The target is a DUF3791 domain-containing protein from Bacteroidales, possibly a single domain of it: MEQVGYNNIHLAIMAIEKGAKMMNVPSKNMYMRLKKQGLIHNFLLPYYEELHTQSSDWVARTTVETLKNWEMAQ

The starting binder is an antibody Fv, numbered sequentially along each chain: VH: EVQLVESGPGLVKPSETLSLTCTVSRFSVDGQYWTWIRQPPGKGLEWIGGIRYGKKAIYSSWAKSRVTISVDTSKNQFSLKLSSVTAADTAVYYCARVTPSSYTQLYIFDLWGQGTLVTVSS VL: DIQMTQSPSSLSASVGDRVTITCQSIKSTLIRISGWYQQKPGKAPKLLIYETNNLQSGVPSRFSGSGSGTDFTLTISSLQPEDFATYYCAGEYFTTREYTFGQGTKVEIK

Here is the predicted structure of the unmutated complex.
Amino acid sequence: MEQVGYNNIHLAIMAIEKGAKMMNVPSKNMYMRLKKQGLIHNFLLPYYEELHTQSSDWVARTTVETLKNWEMAQ
Amino acid sequence: EVQLVESGPGLVKPSETLSLTCTVSRFSVDGQYWTWIRQPPGKGLEWIGGIRYGKKAIYSSWAKSRVTISVDTSKNQFSLKLSSVTAADTAVYYCARVTPSSYTQLYIFDLWGQGTLVTVSS
Amino acid sequence: DIQMTQSPSSLSASVGDRVTITCQSIKSTLIRISGWYQQKPGKAPKLLIYETNNLQSGVPSRFSGSGSGTDFTLTISSLQPEDFATYYCAGEYFTTREYTFGQGTKVEIK
């Protein structure tokens, strides 16, 4: 398992902040919902190599859609 | 031991609805995630969709417009309906149990029924 | 629309051979490999390896898995007569929780 680096954390923060704006919720709300679904540790952090090749808008939209899909499946 | 058994008509006419039931023994249907997978003769496996009791079913993109998966807890069964069938829907249909891994929440299919062939023909 | 590609599609091998089957996903689809399945003619598939490298209970130790990212491998270290079958990788679209299988690799006796 590779060490989570500065770039991985920056991508995750960007996704949370842009995603929260898209959903019109505070960033803390977005973070807590993502954390509850395991999407910080099992998606945003470990998938840096896949996500960073995409635009920030794409990453944020994908994060928002993933959160909604996982919350609906709960 | 837990067993899954597919049942339903083996022959379905074109344009009609294919209807299958998976009966679960020695395990409650409402405590687990369940899936349907099919395999056309001589071809590969094709995931259809899955369901957990009380939640919305999740479908493959090709299935979304034609497939309904549901759970009946009183009969300890889950079912598949595939509308408007054609010859391309001829396949062996499997039901399976879905188990999430504890670390990554990935779904695995750890228990399968024996499969039932459904032929779409006039 | 196969989003996981297995290589090779088929192979012929002798008992005792080392067999390697690969499975590759497309990076932008965010597919996670969930496991490897074995299917013998006329029978339901059987889970061999879950996730990248975890051997399912009752599966012989000659089966192993490896890989990371988009590239995953199933290895049979010494092929046995009962291993002639078709092998499928399976993956989950992370965003939608939808599932997909590779197209399969048929392992035949030489």
């Amino acid at each position: 398992m590779e060490q989570v680096g500065y770039n991985n954390i920056h991508l995750a923060i960007m996704a949370i902040e842009k995603g929260a704006k898209m959903m019109n919720v505070p960033s803390k709300n977005m973070y807590m919902r993502l954390k509850k679904q395991g999407l910080i540790h099992n998606f945003l952090l470990p998938y840096y190599e896949e996500l960073h090749t995409q635009s920030s808008d794409w990453v944020a939209r994908t994060t928002v859609e993933t959160l909604k899909n996982w919350e609906m499946a709960q | 031991e837990v067993q899954l058994v597919e049942s339903g008509p083996g022959l379905v006419k074109p344009s009609e609805t294919l209807s299958l039931t998976c009966t679960v023994s020695r395990f409650s249907v409402d405590g687990q995630y369940w899936t349907w997978i099919r395999q056309p003769p001589g071809k590969g496996l094709e995931w259809i969709g899955g369901i957990r009791y009380g939640k919305k079913a999740i479908y493959s993109s090709w299935a979304k417009s034609r497939v309904t998966i549901s759970v009946d807890t009183s009969k300890n069964q889950f079912s598949l309906k595939l509308s408007s069938v054609t010859a391309a829907d001829t396949a062996v249909y499997y039901c399976a149990r879905v188990t999430p891994s504890s670390y990554t929440q990935l779904y695995i299919f750890d228990l399968w029924g024996q499969g039932t062939l459904v032929t779409v023909s006039s | 629309d196969i989003q996981m590609t297995q290589s090779p599609s088929s192979l012929s091998a002798s008992v005792g051979d080392r067999v390697t089957i690969t499975c590759q996903s497309i990076k932008s689809t965010l597919i996670r490999i969930s496991g490897w399945y074995q299917q013998k003619p006329g029978k339901a598939p059987k889970l061999l390896i879950y996730e990248t490298n975890n051997l399912q209970s009752g599966v012989p130790s000659r089966f192993s898995g490896s890989g990371s990212g988009t590239d995953f491998t199933l290895t049979i270290s010494s092929l046995q007569p009962e291993d002639f079958a078709t092998y499928y990788c399976a993956g989950e679209y992370f965003t939608t929780r939808e599932y997909t299988f590779g197209q399969g690799t048929k392992v035949e006796i030489k």

The site is largely helical. It includes the target's aromatic Phe43, Tyr47, Trp58 and Trp70, its acidic Glu50, and its C-terminal stretch ending at Gln74. The light chain initially covers the aromatic residues, while the heavy chain meets the terminus. All structures and binding outcomes here are computed predictions, not measurements.

The first mutant has threonine in place of heavy-chain Lys55, histidine in place of light-chain Thr95 and phenylalanine in place of light-chain Arg97. It is predicted to bind worse than the start. The original residues meet target Gln74, Thr66 and Trp70, respectively, but the mutant has no reliable pose to show which change hurts.

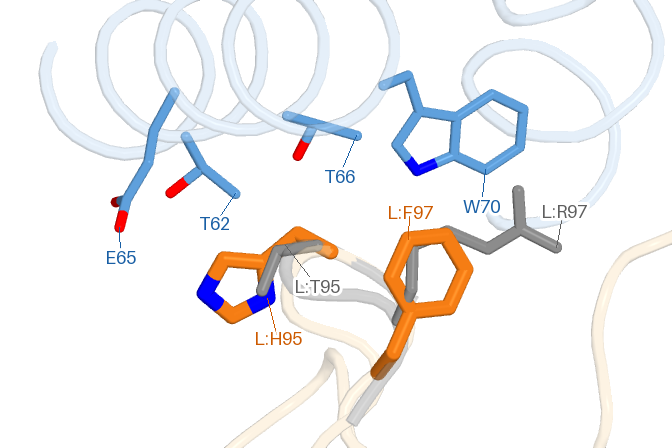
Light-chain His95 and Phe97 near target Thr66 and Trp70, with old side chains gray, new ones orange and target residues blue. Here and below, any dashes link polar atoms that lie close in one sampled model; the text goes by what most predictions agree on, which may be fewer bonds.

With valine in place of heavy-chain Gln105, glutamate in place of light-chain Arg32 and serine in place of light-chain Phe94, the modelled interface deteriorates. The pose is uncertain, though serine would offer little to replace the ring's hydrophobic contact with target Leu39, Phe43, Thr66 and Trp70.

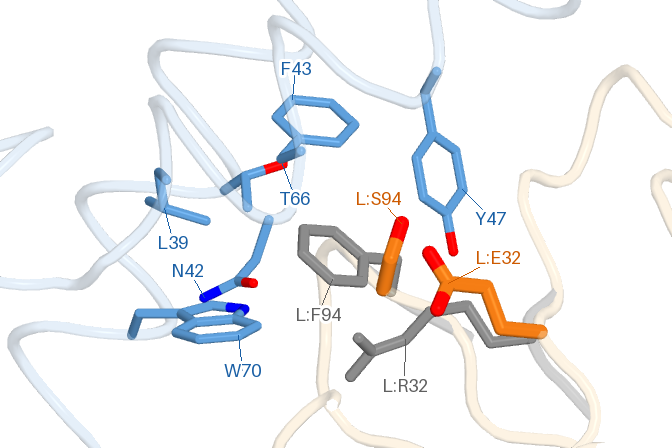
Light-chain Ser94 and Glu32, overlaid on the earlier pose, near target Phe43, Tyr47 and Trp70.

Next come three light-chain mutations: lysine in place of Thr29, phenylalanine in place of Leu30 and isoleucine in place of Thr95. The modelled interface improves, making this the best design so far. Lys29 reaches target Glu50, a complementary charge. Phe30 keeps leucine's contacts with target Phe43, Glu50, Leu51 and Trp58 and adds Tyr47. Ile95 extends from target Thr66 to Thr62 and Glu65, preserving a backbone hydrogen bond to Asn69. Fuller packing plausibly helps, but the contributions cannot be separated.

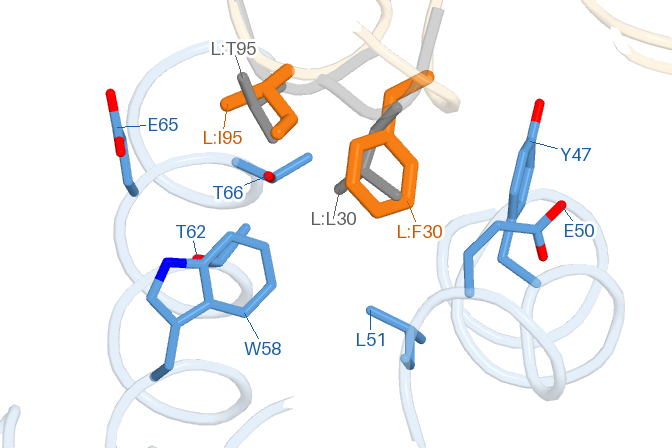
Light-chain Phe30 and Ile95 with target Tyr47, Trp58, Thr62 and Glu65.

On this new background, a mutant with tyrosine in place of heavy-chain Thr104, light-chain Phe30 and light-chain Ile95 is predicted to bind far worse. No dependable pose emerges. Crowding is possible where a ring replaces isoleucine against the target's helix.

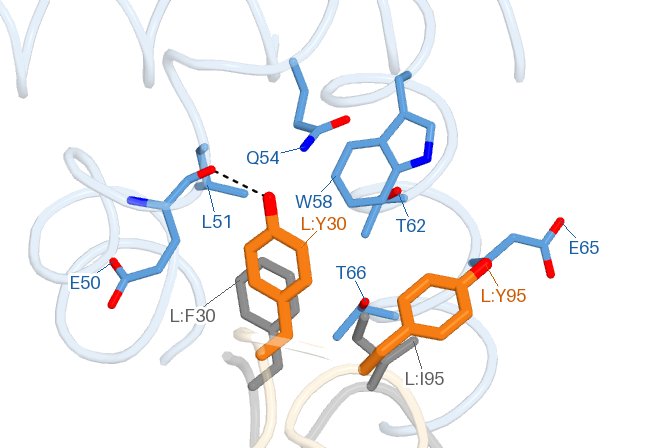
Light-chain Tyr95 and Tyr30 near target Glu50, Trp58 and Thr62.

Serine in place of both heavy-chain Tyr33 and light-chain Arg97, with leucine in place of light-chain Phe30, also makes the modelled interface deteriorate sharply. The binder's placement is uncertain, but all three side chains shrink, which could cost the hydrogen bond to target Ala73 and packing on Trp70 and Tyr47.

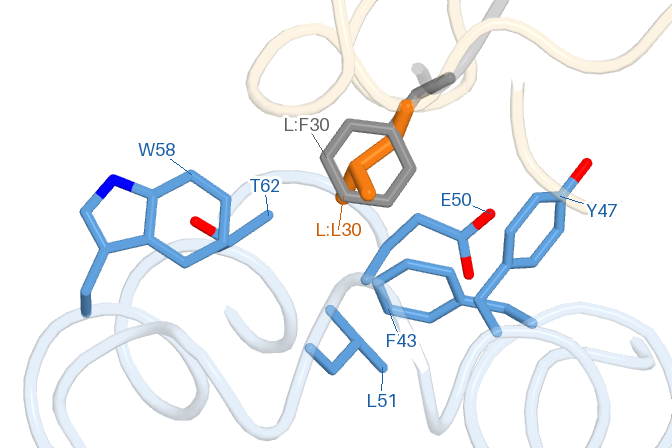
Light-chain Leu30 near target Phe43, Tyr47 and Trp58.

Methionine in place of light-chain Arg97, alone, is predicted to bind worse. It retains target Trp70 and adds Ala73 and Gln74, so more contact need not mean a better design. Arginine's positive charge may suit the tryptophan ring or the nearby terminus.

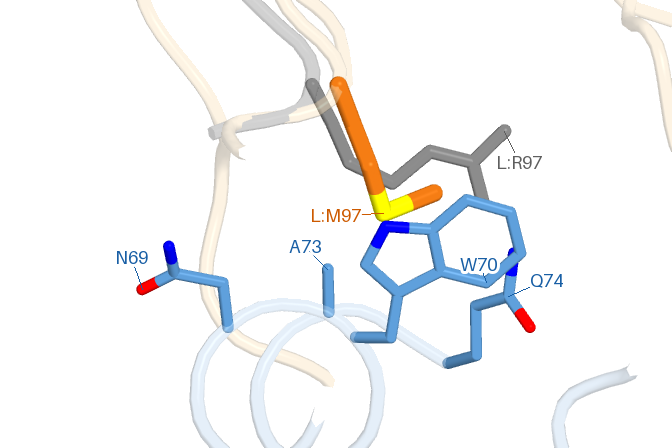
Light-chain Met97 with target Trp70, Ala73 and Gln74.

A mutant with threonine in place of heavy-chain Lys55, phenylalanine in place of heavy-chain Ile58 and glutamine in place of light-chain Thr96 leaves predicted binding about the same. Thr55 loses lysine's hydrogen bond to target Gln74, Phe58 loses contact with Ala73, and Gln96 stays peripheral. New heavy-chain contacts with target Asn42 and Trp70 may compensate.

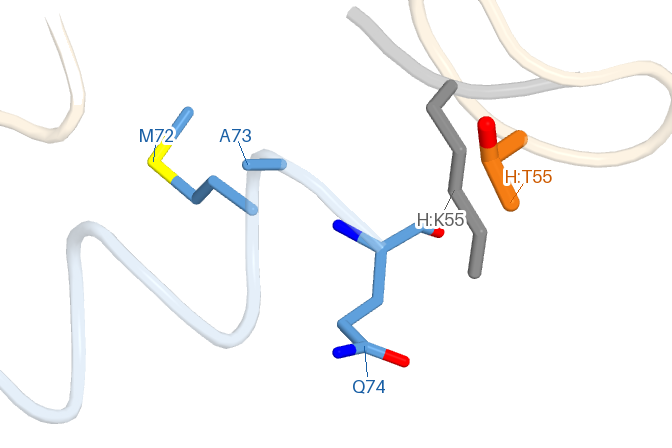
Heavy-chain Thr55 near target Met72, Ala73 and Gln74.

With arginine in place of heavy-chain Tyr33 and tyrosine in place of light-chain Phe30 and Phe94, the modelled interface holds steady. Arg33 preserves the hydrogen bond to the target's Ala73 backbone, Tyr30 keeps the same partners, and Tyr94 adds target Asn42 and Tyr47. Tyrosine is thus tolerated at light-chain position 30 here, suggesting that its companions mattered in the earlier tyrosine mutant.

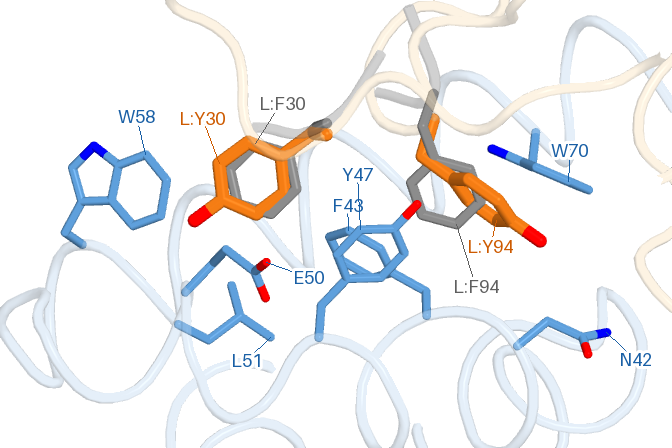
Light-chain Tyr94 and Tyr30 among target Phe43, Tyr47, Trp58 and Trp70.

Glycine in place of heavy-chain Lys56, valine in place of heavy-chain Leu106 and threonine in place of light-chain Lys29 together make little predicted difference. Contact with target Met72 fades, Val106 makes no lasting contact, and Thr29 still meets target Glu50. The lysine's charge appears dispensable there.

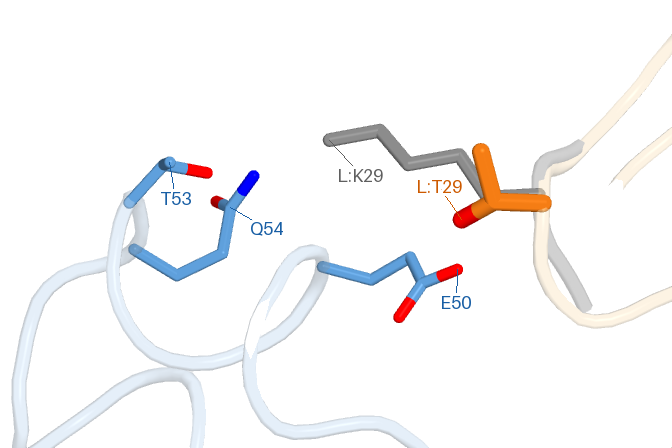
Light-chain Thr29 near target Glu50, Thr53 and Gln54.

The modelled interface deteriorates with isoleucine in place of heavy-chain Tyr33, leucine in place of light-chain Phe94 and asparagine in place of light-chain Arg97. Ile33 cannot hydrogen-bond to target Ala73 through its side chain. Leu94 gains Tyr47 but stops packing against Leu39 and Trp70, and Asn97 only grazes Trp70. Thinner coverage of that tryptophan may contribute.

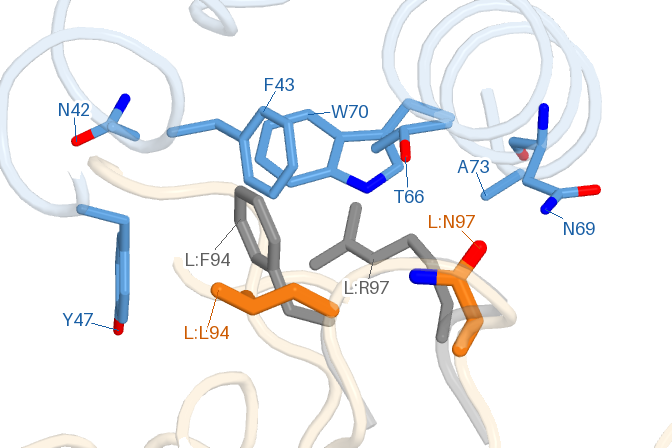
Light-chain Leu94 and Asn97 around target Phe43, Tyr47 and Trp70.

A mutant carrying methionine in place of heavy-chain Gln105, valine in place of light-chain Lys29 and asparagine in place of light-chain Ile95 is predicted to bind much worse. Its pose is unresolved. Polar asparagine may poorly replace isoleucine's packing along target Thr62, Glu65 and Thr66.

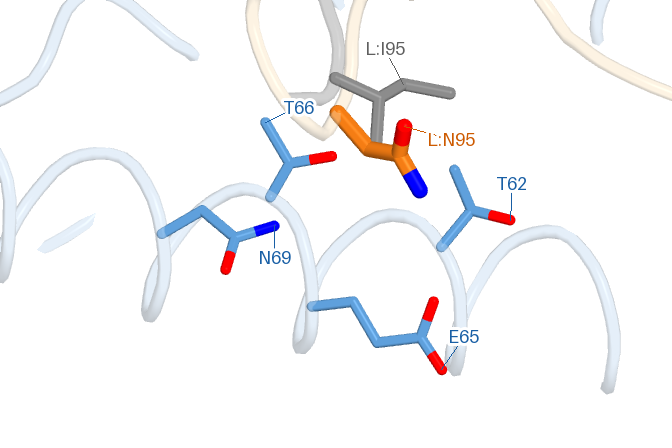
Light-chain Asn95 near target Thr62, Glu65 and Thr66.

Leucine in place of heavy-chain Ile58 leaves the modelled interface essentially unchanged. Both isomers rest against target Ala73, so branching seems unimportant here.

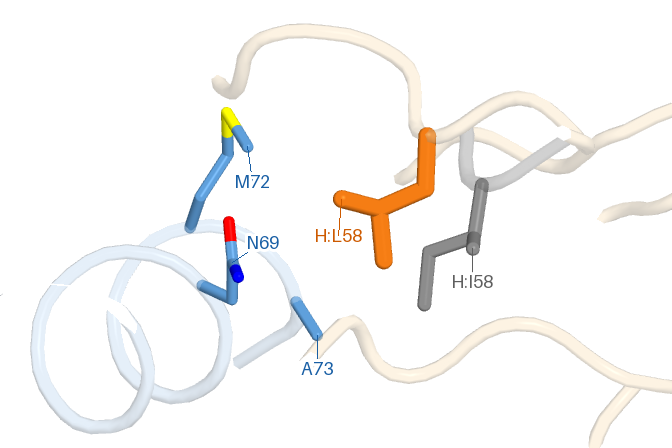
Heavy-chain Leu58 beside target Met72 and Ala73.

In the light chain, aspartate in place of Phe94 with leucine in place of Ile95 and Arg97 is predicted to bind far worse. There is no trustworthy pose, but burying a carboxylate between target Phe43 and Trp70 would probably be costly.

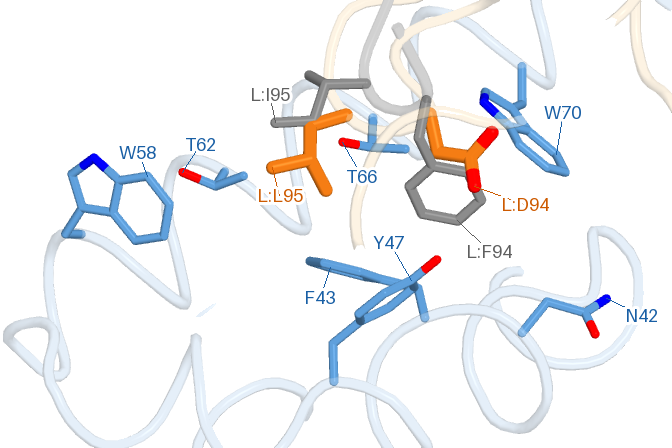
Light-chain Leu95 and Asp94 near target Phe43, Thr62 and Trp70.

With valine in place of light-chain Phe94, the modelled interface improves greatly, and this single mutation is carried forward. Valine gives up target Leu39, gains Tyr47, and keeps Phe43 and Trp70, including the backbone hydrogen bond to the latter. The heavy-chain Thr104 backbone and light-chain Arg32 now hydrogen-bond to target Asn42. A compact hydrophobic group may let neighboring loops settle closer while still covering Trp70, which leucine did not do in its mutant.

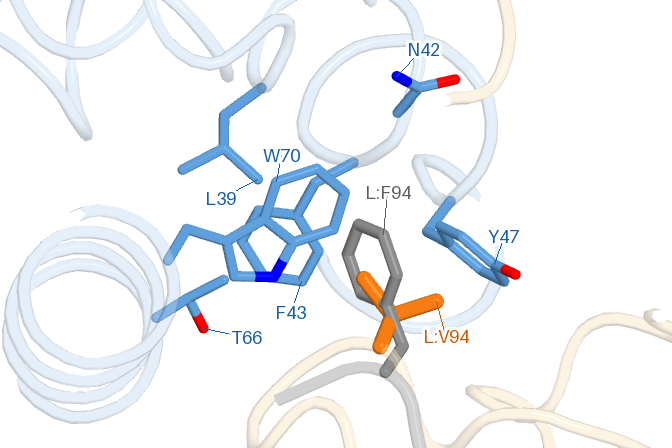
Light-chain Val94 among target Phe43, Tyr47 and Trp70.

Glycine in place of heavy-chain Gln105, leucine in place of light-chain Phe30 and isoleucine in place of light-chain Tyr99 give a mutant predicted to bind far worse than the best design so far. Heavy-chain positions 104 and 105 lose their hydrogen bonds to target Asn42, and Leu30 loses target Glu50, Leu51 and Trp58. Either loss could matter, while position 99 has no stable target contact before or after.

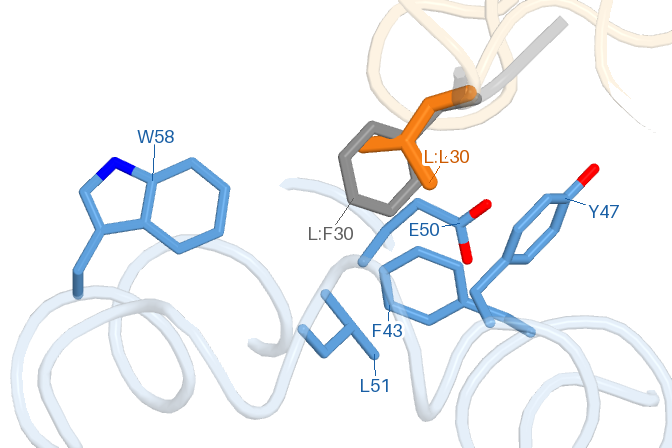
Light-chain Leu30 with target Phe43, Tyr47, Leu51 and Trp58.

The modelled interface deteriorates severely with tyrosine in place of heavy-chain Gln105, tryptophan in place of light-chain Phe30 and isoleucine in place of light-chain Arg97. Without a settled pose, the cause is open. The larger rings may not fit, and arginine again leaves target Trp70.

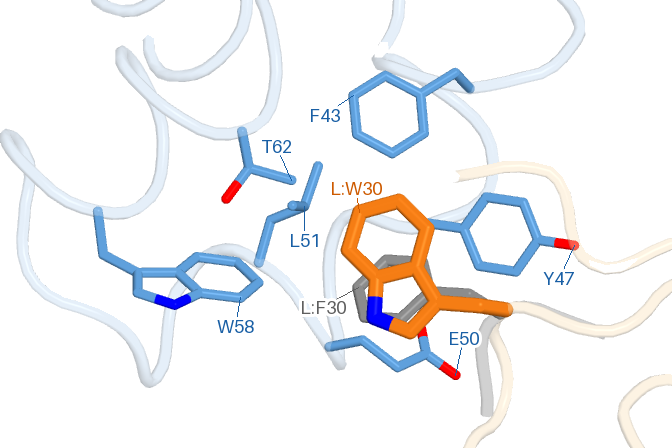
Light-chain Trp30, overlaid on the earlier pose, near target Phe43, Tyr47 and Trp58.

A mutant with isoleucine in place of heavy-chain Pro100, phenylalanine in place of heavy-chain Tyr107 and histidine in place of light-chain Tyr93 is predicted to bind better and becomes the best design so far. Phe107 packs against target Ala73, which tyrosine only brushed, Ile100 comes just within reach of it, and His93 stays off the target. Heavy-chain Arg52 and Lys55 gain hydrogen bonds to the target's backbone at Ala73 and Glu71, respectively, though Lys55 stops packing on Gln74. A snugger fit around the terminus is plausible, but no single mutation can take the credit.

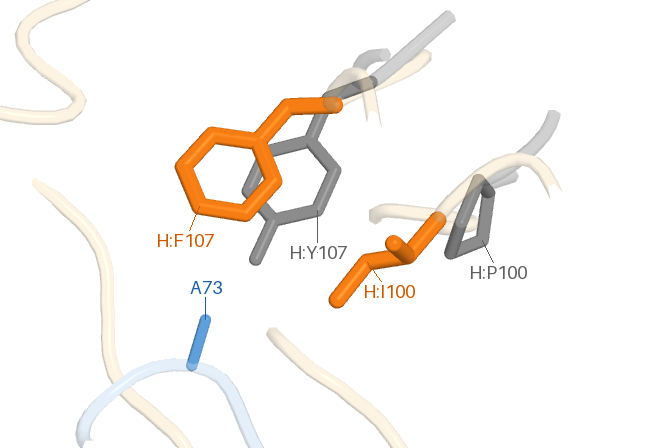
Heavy-chain Phe107 and Ile100 near target Ala73.

Serine in place of heavy-chain Tyr103 is predicted to bind about as well and is not kept. Its backbone still bonds to target Asn42, but contact with His41 and two neighboring bonds to Asn42 disappear. The contacts do not explain why this costs so little.

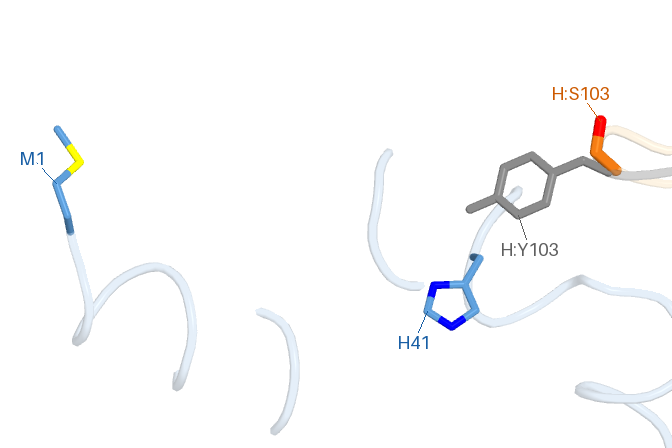
Heavy-chain Ser103 near target His41.

The best design overall, predicted to bind far better than the start and with a confidently modelled interface, is: VH: EVQLVESGPGLVKPSETLSLTCTVSRFSVDGQYWTWIRQPPGKGLEWIGGIRYGKKAIYSSWAKSRVTISVDTSKNQFSLKLSSVTAADTAVYYCARVTISSYTQLFIFDLWGQGTLVTVSS VL: DIQMTQSPSSLSASVGDRVTITCQSIKSKFIRISGWYQQKPGKAPKLLIYETNNLQSGVPSRFSGSGSGTDFTLTISSLQPEDFATYYCAGEHVITREYTFGQGTKVEIK

It carries heavy-chain Ile100 and Phe107 and light-chain Lys29, Phe30, His93, Val94 and Ile95.

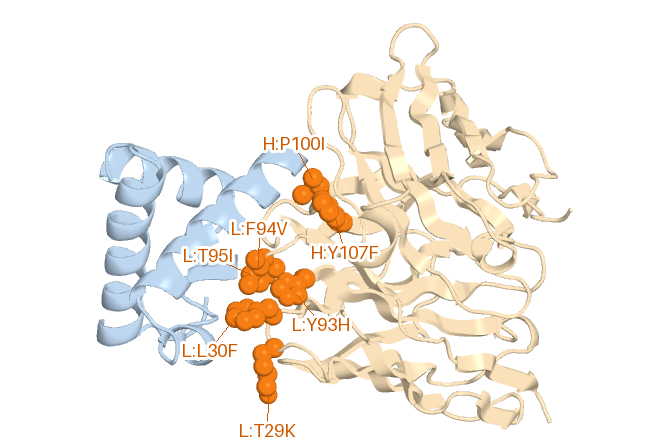
The final complex, with the target pale blue, the binder pale orange and side chains that differ from the start as orange spheres.

The predictions favor an interface centered on the target's Phe43, Tyr47 and Trp70. The clearest preferences lie in the light chain: compact, hydrophobic valine at position 94 and arginine at 97. Evidence from combined mutations also supports a phenylalanine-sized ring at light-chain position 30 and isoleucine at 95. Around this core, the models favor hydrogen bonds to target Asn42 from light-chain Arg32 and the heavy-chain 103–104 backbone, heavy-chain Gln105 against Trp70, and hydrophobic packing with hydrogen-bond donors around Ala73. Light-chain position 29 and heavy-chain positions 55, 56, 58 and 103 appear more forgiving. The changes to avoid are replacing light-chain Arg97 and, more tentatively, putting serine or aspartate at light-chain position 94, leucine or tryptophan at 30, or a ring or asparagine at 95.